Scientist: What is that proline at the centre of a run of three?

Colleague: It belongs to a surface loop of our target, a bacterial carboxymuconolactone decarboxylase family protein. Every structure and outcome here is computed, with nothing measured.

Scientist: The target sequence is MTPDELLEHGIRTRREVLGIDLPPPAAGTEAFFNAYADSVLRWCWGEVWNRPGLDRRSRSVATLAILVTLGKQEELRLHVQAALRNGLSAEEIREVVLHSTVYAGVPAGGSAFQTVLATLKDLGELSKEAS

The starting minibinder is SLYARLSPEDKEHVRRFLRKLVEIGEAVERGLTYEEIRRRYPEIMVAFRYYFPDLEGLSPEEALLAWRERARSYAARNGIDLN

Here is the predicted structure of the unmutated complex.
């Protein structure tokens, strides 16, 4: 795959997984931003997310667990949306956070739980009990 | 530019996204609250803080207006028609 084909593949994959497009960089910052974005689009999205050895659903589980552990709350919000798009239910996302808490610790898990809850509410994906 | 290297399909996705950013800014001008905007554009608003960490310190409405201006500037620089 040529570098340009990999870039196009990466842009498409990122859109499919995240459901959003790249932000427009501020005037005067495009060269700096695009150098980083080009690398991430080609390698992260074009190659790694498209490798056949692990499906997108499972990649989202792993990504959620890493972001919980690292305390990256804004990235976690983004990847809750991605996980739903990749086939996880809101209940399964809760279970990933609970499991991650065992290994990352209660403070990290508690913070992540609040972020996940808020994100699911914002997306209208928080189930109500049967009426 | 990265935009210039995109396929026609990807360019159209960019155009549609920039239009949504402008629409959100116009909704702010019409007096819609941040909460009303979150309900109407949930996927974009989930990513809001991730996309614009450099707008820290602005009110939510001020940040959305700045987001619109960034979209307009980008469109102008790349010859993208947002109408």

Colleague: That proline is target Pro24. Each variant carries substitutions in the binder and is compared with the template, the best design so far.

Scientist: In the binder's fourth helix, Arg70 lies against target Pro24 to Ala26, while Arg77 hydrogen-bonds to the Pro25 backbone and pairs with Glu30. Suppose R70K and R77E were present. Would this be a poorer binder?

Colleague: Yes, a poorer one is predicted. Lys70 makes no lasting contact, and Glu77 bonds to the target's Ala27 backbone but cannot pair with acidic Glu30. Either loss could matter.

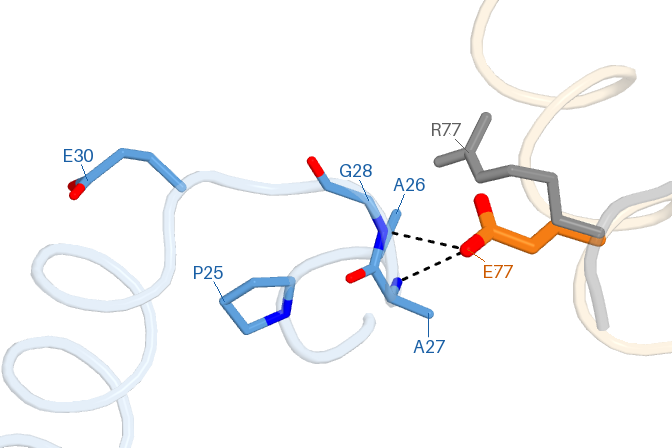
R77E beside target Pro25, Ala27 and Glu30, with the old side chain gray, the new one orange and target residues blue. In every panel, a dashed line is a polar contact in that particular model; the text goes by what most predictions agree on, which may be fewer bonds.

Scientist: Tell me whether E43F, S73L and R77M affect binding. Glu43 touches target Gln81, Ser73 grazes Ala27, and Arg77 holds the loop and Glu30.

Colleague: They seem to: predicted binding weakens sharply. Phe43 adds target Leu123 and Leu73 rests on Ala27, but Met77 only brushes Glu30. Added hydrophobic contact apparently cannot replace the lost polar bonds.

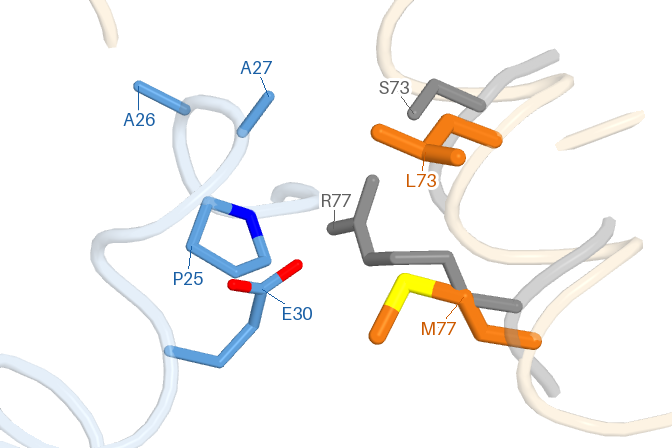
R77M and S73L near target Pro25, Ala27 and Glu30.

Scientist: Evaluate F17R, L21M and R49M. In the first helix, Phe17 touches target Asp21 and Leu21 touches Pro24; in the third, Arg49 pairs with Glu74.

Colleague: Predicted affinity decreases. Arg17 bonds to the target's Asp21 backbone as binder Tyr51 lets go of it. Met21 keeps Pro24, but Met49 leaves Glu74. No single cause stands out.

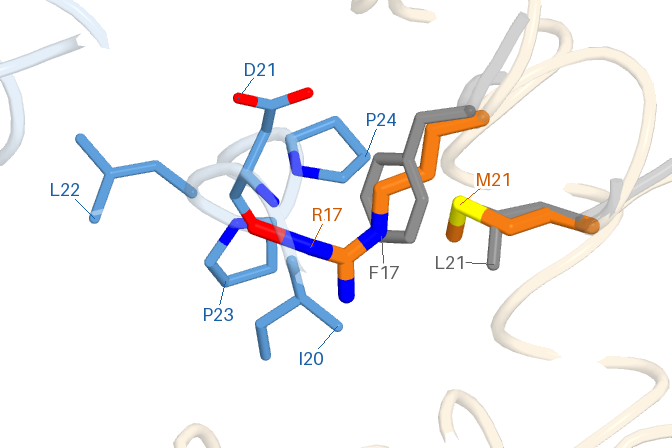
F17R and L21M along target Ile20 to Pro24.

Scientist: Asp10 pairs with target Arg15 but sits near Glu8, and Val46 nestles against target Arg77, Thr119 and Leu123. Would D10S with V46I make a poorer binder?

Colleague: No, a better one is predicted, and it becomes the template. Ser10 hydrogen-bonds to both Glu8 and Arg15, while the larger Ile46 also reaches target Asp122. Relief of repulsion between acids is a plausible reason, though the substitutions aren't separated.

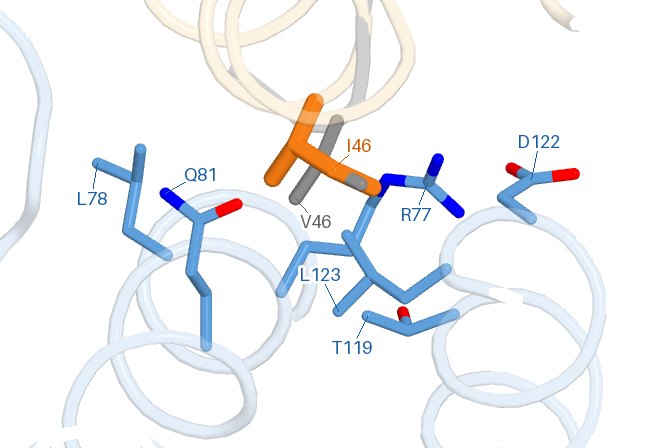
V46I among target Arg77, Thr119, Asp122 and Leu123.

Scientist: Do S7T and E43D affect binding? Ser7, just before the first helix, bonds to target Glu8, and Glu43 touches Gln81.

Colleague: They don't appear to in the prediction, so the template stays. Thr7 retains a hydroxyl and the bonds to Glu8. The shorter Asp43 only skims Gln81, suggesting that contact is dispensable.

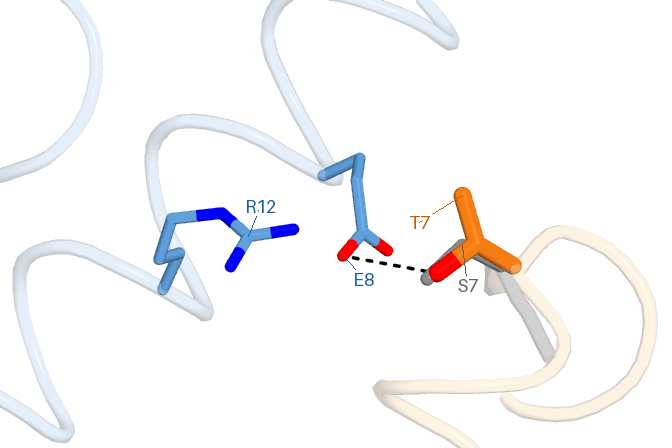
S7T beside target Glu8 and Arg12.

Scientist: Evaluate R5M with Y51V. Arg5, near the binder's start, pairs with target Asp4 and Asp38; Tyr51 now bonds to Arg14 and touches Pro23.

Colleague: Predicted affinity falls steeply, and the binder shifts position. Met5 touches target Asp4 and Leu7 without salt bridges, Val51 meets Leu22 instead, and binder Leu18 and Leu21 leave Pro24. Lost charge and lost reach may both contribute.

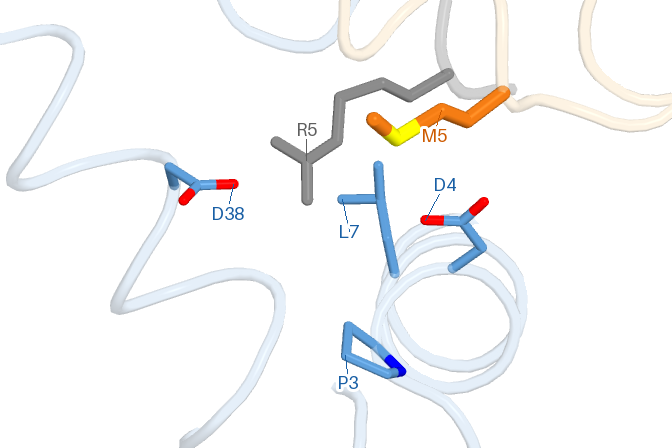
R5M near target Asp4, Leu7 and Asp38.

Scientist: Suppose S10Y, R49Q and R70K were present. Ser10 links target Glu8 and Arg15, Arg49 now sits near the target's like-charged Arg77, and Arg70 touches Pro24 and Ala26. Is this a poorer binder?

Colleague: Yes, far poorer in the prediction, with no reliable placement on the target. Tyrosine might crowd the space serine fits, but there are no trustworthy contacts to confirm it.

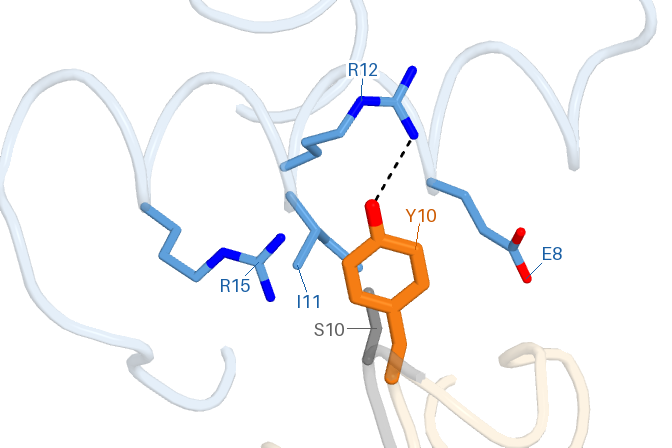
S10Y with target Glu8, Ile11, Arg12 and Arg15.

Scientist: Tell me whether R5F and Y50F matter. Arg5 has its acidic partners, and Tyr50 lies against target Glu74, Glu75 and Leu78.

Colleague: They seem to: modelled binding weakens. Phe50 keeps those neighbours, whereas Phe5 loses steady contact altogether. That points toward the missing salt bridges, without excluding a role for the tyrosine hydroxyl.

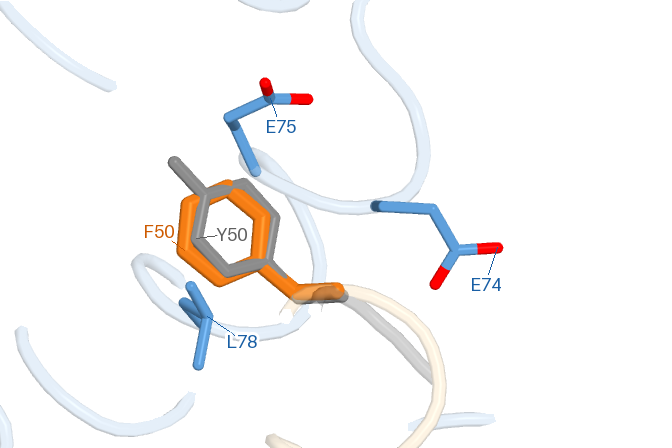
Y50F against target Glu74, Glu75 and Leu78.

Scientist: Evaluate E43D, A47K and R70Y. Glu43 touches target Gln81, Ala47 touches Ile20, and Arg70 meets the proline loop.

Colleague: Predicted affinity drops greatly, despite new hydrogen bonds: Asp43 to target Gln81, Lys47 to Gln81 and the Leu18 backbone, and Tyr70 to the Pro24 backbone. Binder Leu18 and Leu21 lose Pro24, so perhaps the bulkier side chains disturb the fit.

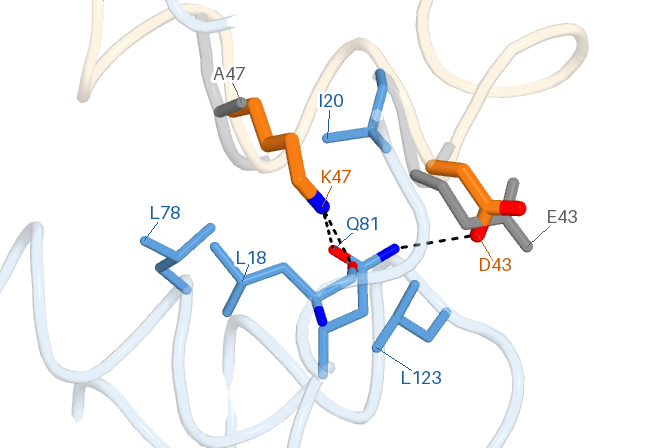
A47K and E43D near target Leu18, Ile20, Leu78 and Gln81.

Scientist: Leu2 touches target Asn34 and Leu41, and Arg38, in the second helix, pairs with Asp122. Would L2I with R38K make a poorer binder?

Colleague: No, a better one is expected, and both substitutions enter the template. Lys38 preserves the salt bridge, while Ile2 adds target Leu7, Leu22 and Ala37. Its branched shape probably suits that hydrophobic patch, though lysine may also help.

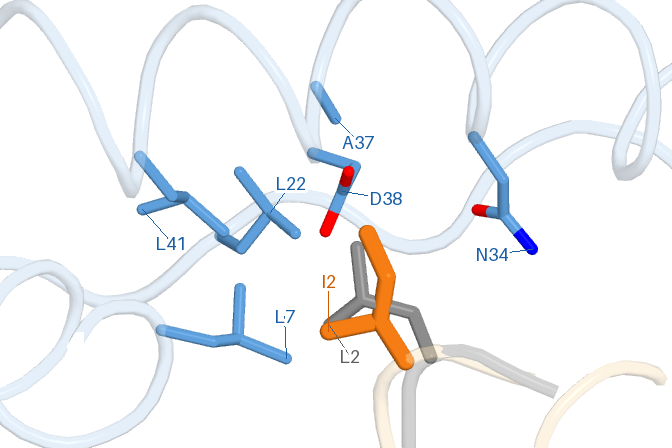
L2I among target Leu7, Leu22, Asn34, Ala37 and Leu41.

Scientist: Do F17N, I46E and R77L affect binding? Phe17 touches target Asp21, Ile46 sits by Thr119 and Leu123, and binder Arg77 holds Pro25 and Glu30.

Colleague: They seem to: predicted binding weakens. Asn17 keeps its neighbour, but Glu46 brings negative charge near target Asp122, and Leu77 touches Glu30 with no polar bonds. Repulsion and lost anchoring are both plausible.

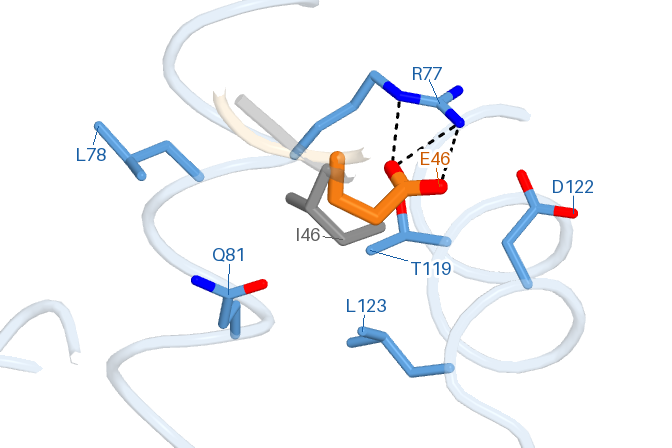
I46E near target Thr119, Asp122 and Leu123.

Scientist: Evaluate A4S, R49H and Y51M. Ala4 has no regular partner, Arg49 pairs with target Glu74 again but lies near target Arg77, and Tyr51 meets Arg14, Ile20 and Pro23.

Colleague: Predicted affinity increases, making this the template. Ser4 stays free, His49 touches Glu74 without the salt bridge or the repulsion, and Met51 keeps Ile20 and Pro23. Binder Phe17 also gains Ile20. Less crowding of positive charge and a flexible hydrophobic fit could each help.

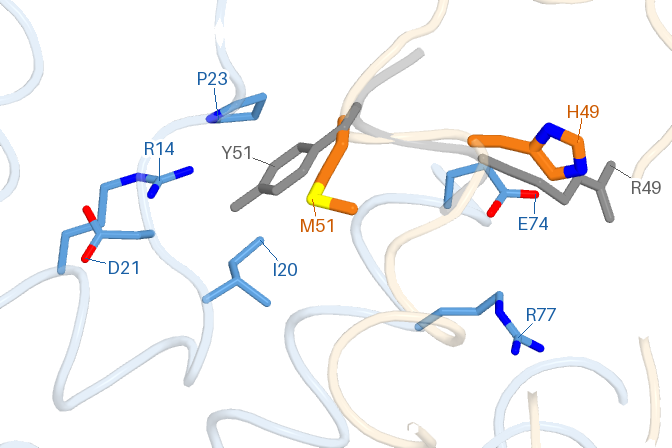
Y51M and R49H near target Ile20, Pro23, Glu74 and Arg77.

Scientist: Binder Arg30, Arg39 and Pro53 have no lasting hold on the target. Suppose R30A, R39K and P53K were present. Would binding suffer?

Colleague: No, it is modelled as about as good as before, and the template stays. Ala30 and Lys39 remain free. Lys53 pairs with target Glu75, but binder Phe52 leaves Pro23 and Pro24, possibly cancelling the gain.

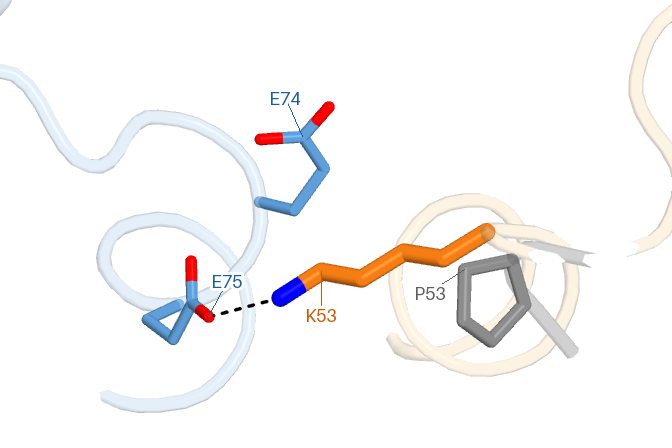
P53K beside target Glu74 and Glu75.

Scientist: Tell me whether P42F and M51F affect binding. Pro42, in the third helix, touches target Leu123, and Met51 lies on Ile20 and Pro23.

Colleague: They seem to: computed binding weakens. Both rings keep those partners, and Phe51 adds target Arg14, but binder Phe17 loses Ile20 and Glu43 loses Gln81. Rigid bulk may be displacing neighbours.

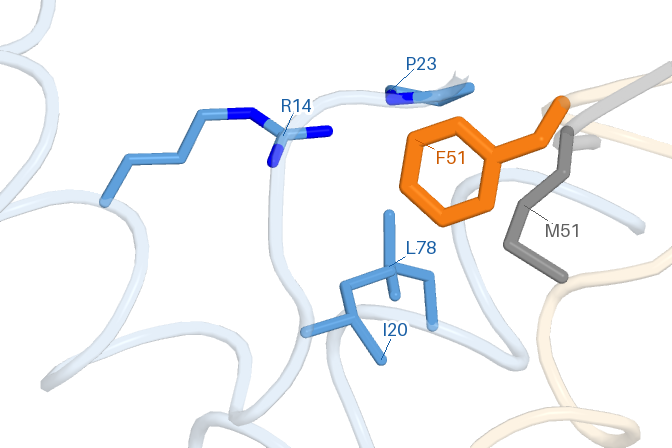
M51F among target Arg14, Ile20, Pro23 and Leu78.

Scientist: Evaluate I46V with R70P. Ile46 now touches target Leu78, Gln81 and Leu123, its backbone bonding to target Arg77. Arg70 touches Ala26.

Colleague: No discernible effect on affinity is predicted, so neither is kept. Val46 retains the backbone bond and Leu123, and Pro70 meets target Pro24. Either branched residue seems workable at 46, and arginine isn't essential at 70.

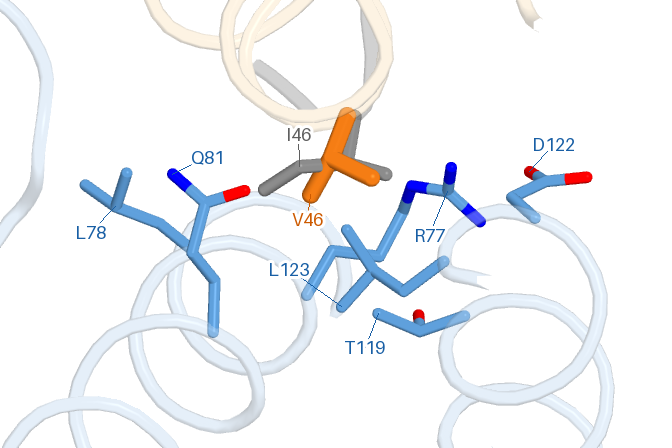
I46V near target Arg77, Gln81, Thr119 and Leu123.

Scientist: Tyr50 rests on target Glu75 and Leu78, and Arg70 on Ala26. Would Y50Q with R70L make a poorer binder?

Colleague: Yes, a much poorer one is predicted. Gln50 bonds to Glu75 but gives up Leu78, and Leu70 loses contact. Binder Phe52 and Arg77 also lose contacts with the proline run. Losing both the ring's packing and that grip probably hurts.

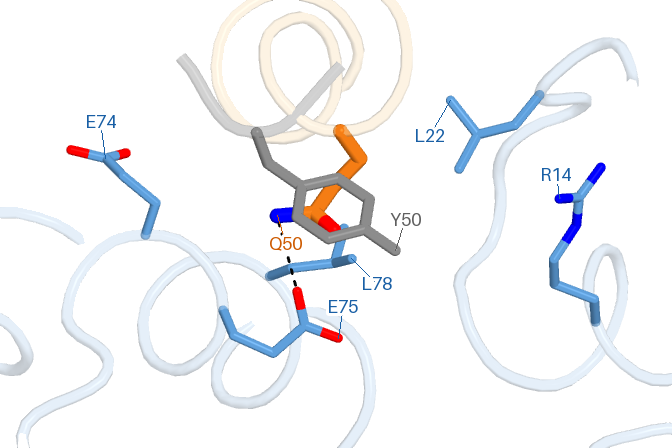
Y50Q near target Glu74, Glu75 and Leu78.

Scientist: Do L6G, S7Q and F17Y affect binding? Leu6 touches target Ile11, Ser7 bonds to Glu8, and Phe17 covers Ile20 and Asp21.

Colleague: They seem to: predicted binding weakens greatly, and the binder cannot be placed with confidence. Glycine might loosen the binder's opening loop, but no contacts are available to identify the cause.

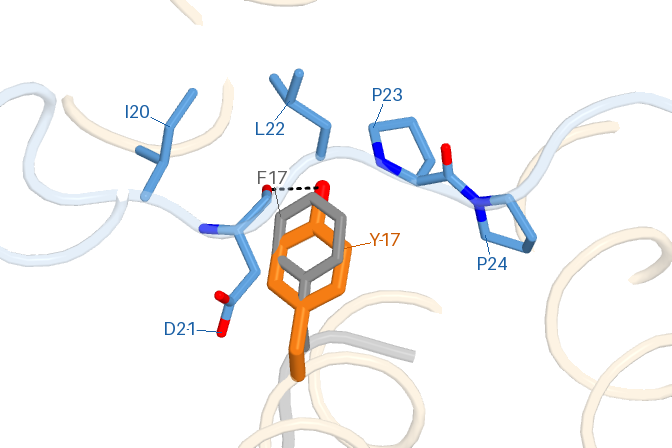
F17Y beside target Ile20 to Pro24.

Scientist: Evaluate R70I with R77L. Arg70 touches target Ala26, while binder Arg77 touches Ala27 and bonds to the Pro25 backbone.

Colleague: Predicted affinity decreases sharply. Ile70 has no stable partner, and Leu77 merely grazes Ala27. Leucine's side chain cannot donate a hydrogen bond, so the hold on this loop likely slackens.

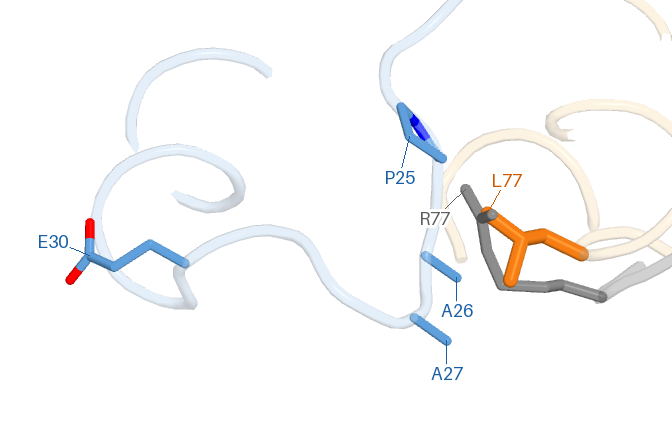
R77L near target Pro25, Ala26, Ala27 and Glu30.

Scientist: Which design comes out best overall?

Colleague: The template carrying L2I, A4S, D10S, R38K, V46I, R49H and Y51M. It is predicted to bind far better than the start, with a confidently modelled interface.

Its sequence is SIYSRLSPESKEHVRRFLRKLVEIGEAVERGLTYEEIKRRYPEIMIAFHYMFPDLEGLSPEEALLAWRERARSYAARNGIDLN

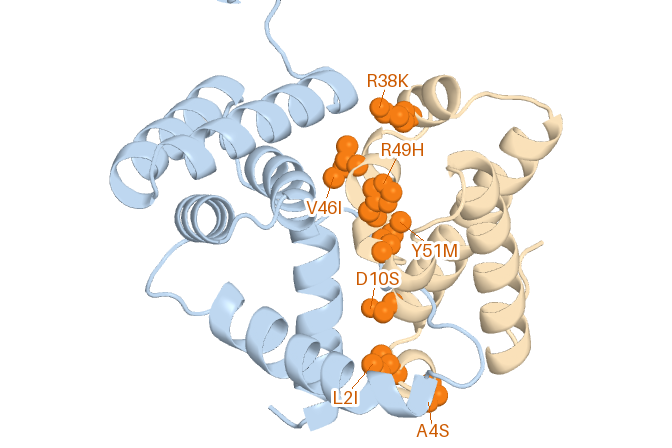
The final complex, with the target pale blue, the binder pale orange and side chains that differ from the start as orange spheres.

Scientist: So what does this target want from a binder?

Colleague: The predictions favor hydrophobic cover for target Ile20, Pro23 and Pro24, supplied by binder Phe17, Leu18, Leu21, Met51, Phe52 and Tyr74. They favor arginine at binder 77, bonding to the Pro25 backbone; every variant replacing it fares worse, though always alongside other substitutions.

Along the target's helices, they favor isoleucine at binder 2 against Leu7 and Leu41, arginine at 5 for Asp4 and Asp38, and small hydroxyl side chains at 7 and 10 by Glu8. Elsewhere they favor a positive charge at 38 for Asp122, a branched hydrophobic residue at 46 by Leu123, and tyrosine at 50 over Leu78.

They suggest avoiding acids at binder 10 and 46, near the target's own, extra bulk at 42 and 47, and leucine or isoleucine at 70. New contacts alone are a poor guide when they come at the cost of the hold on the proline loop.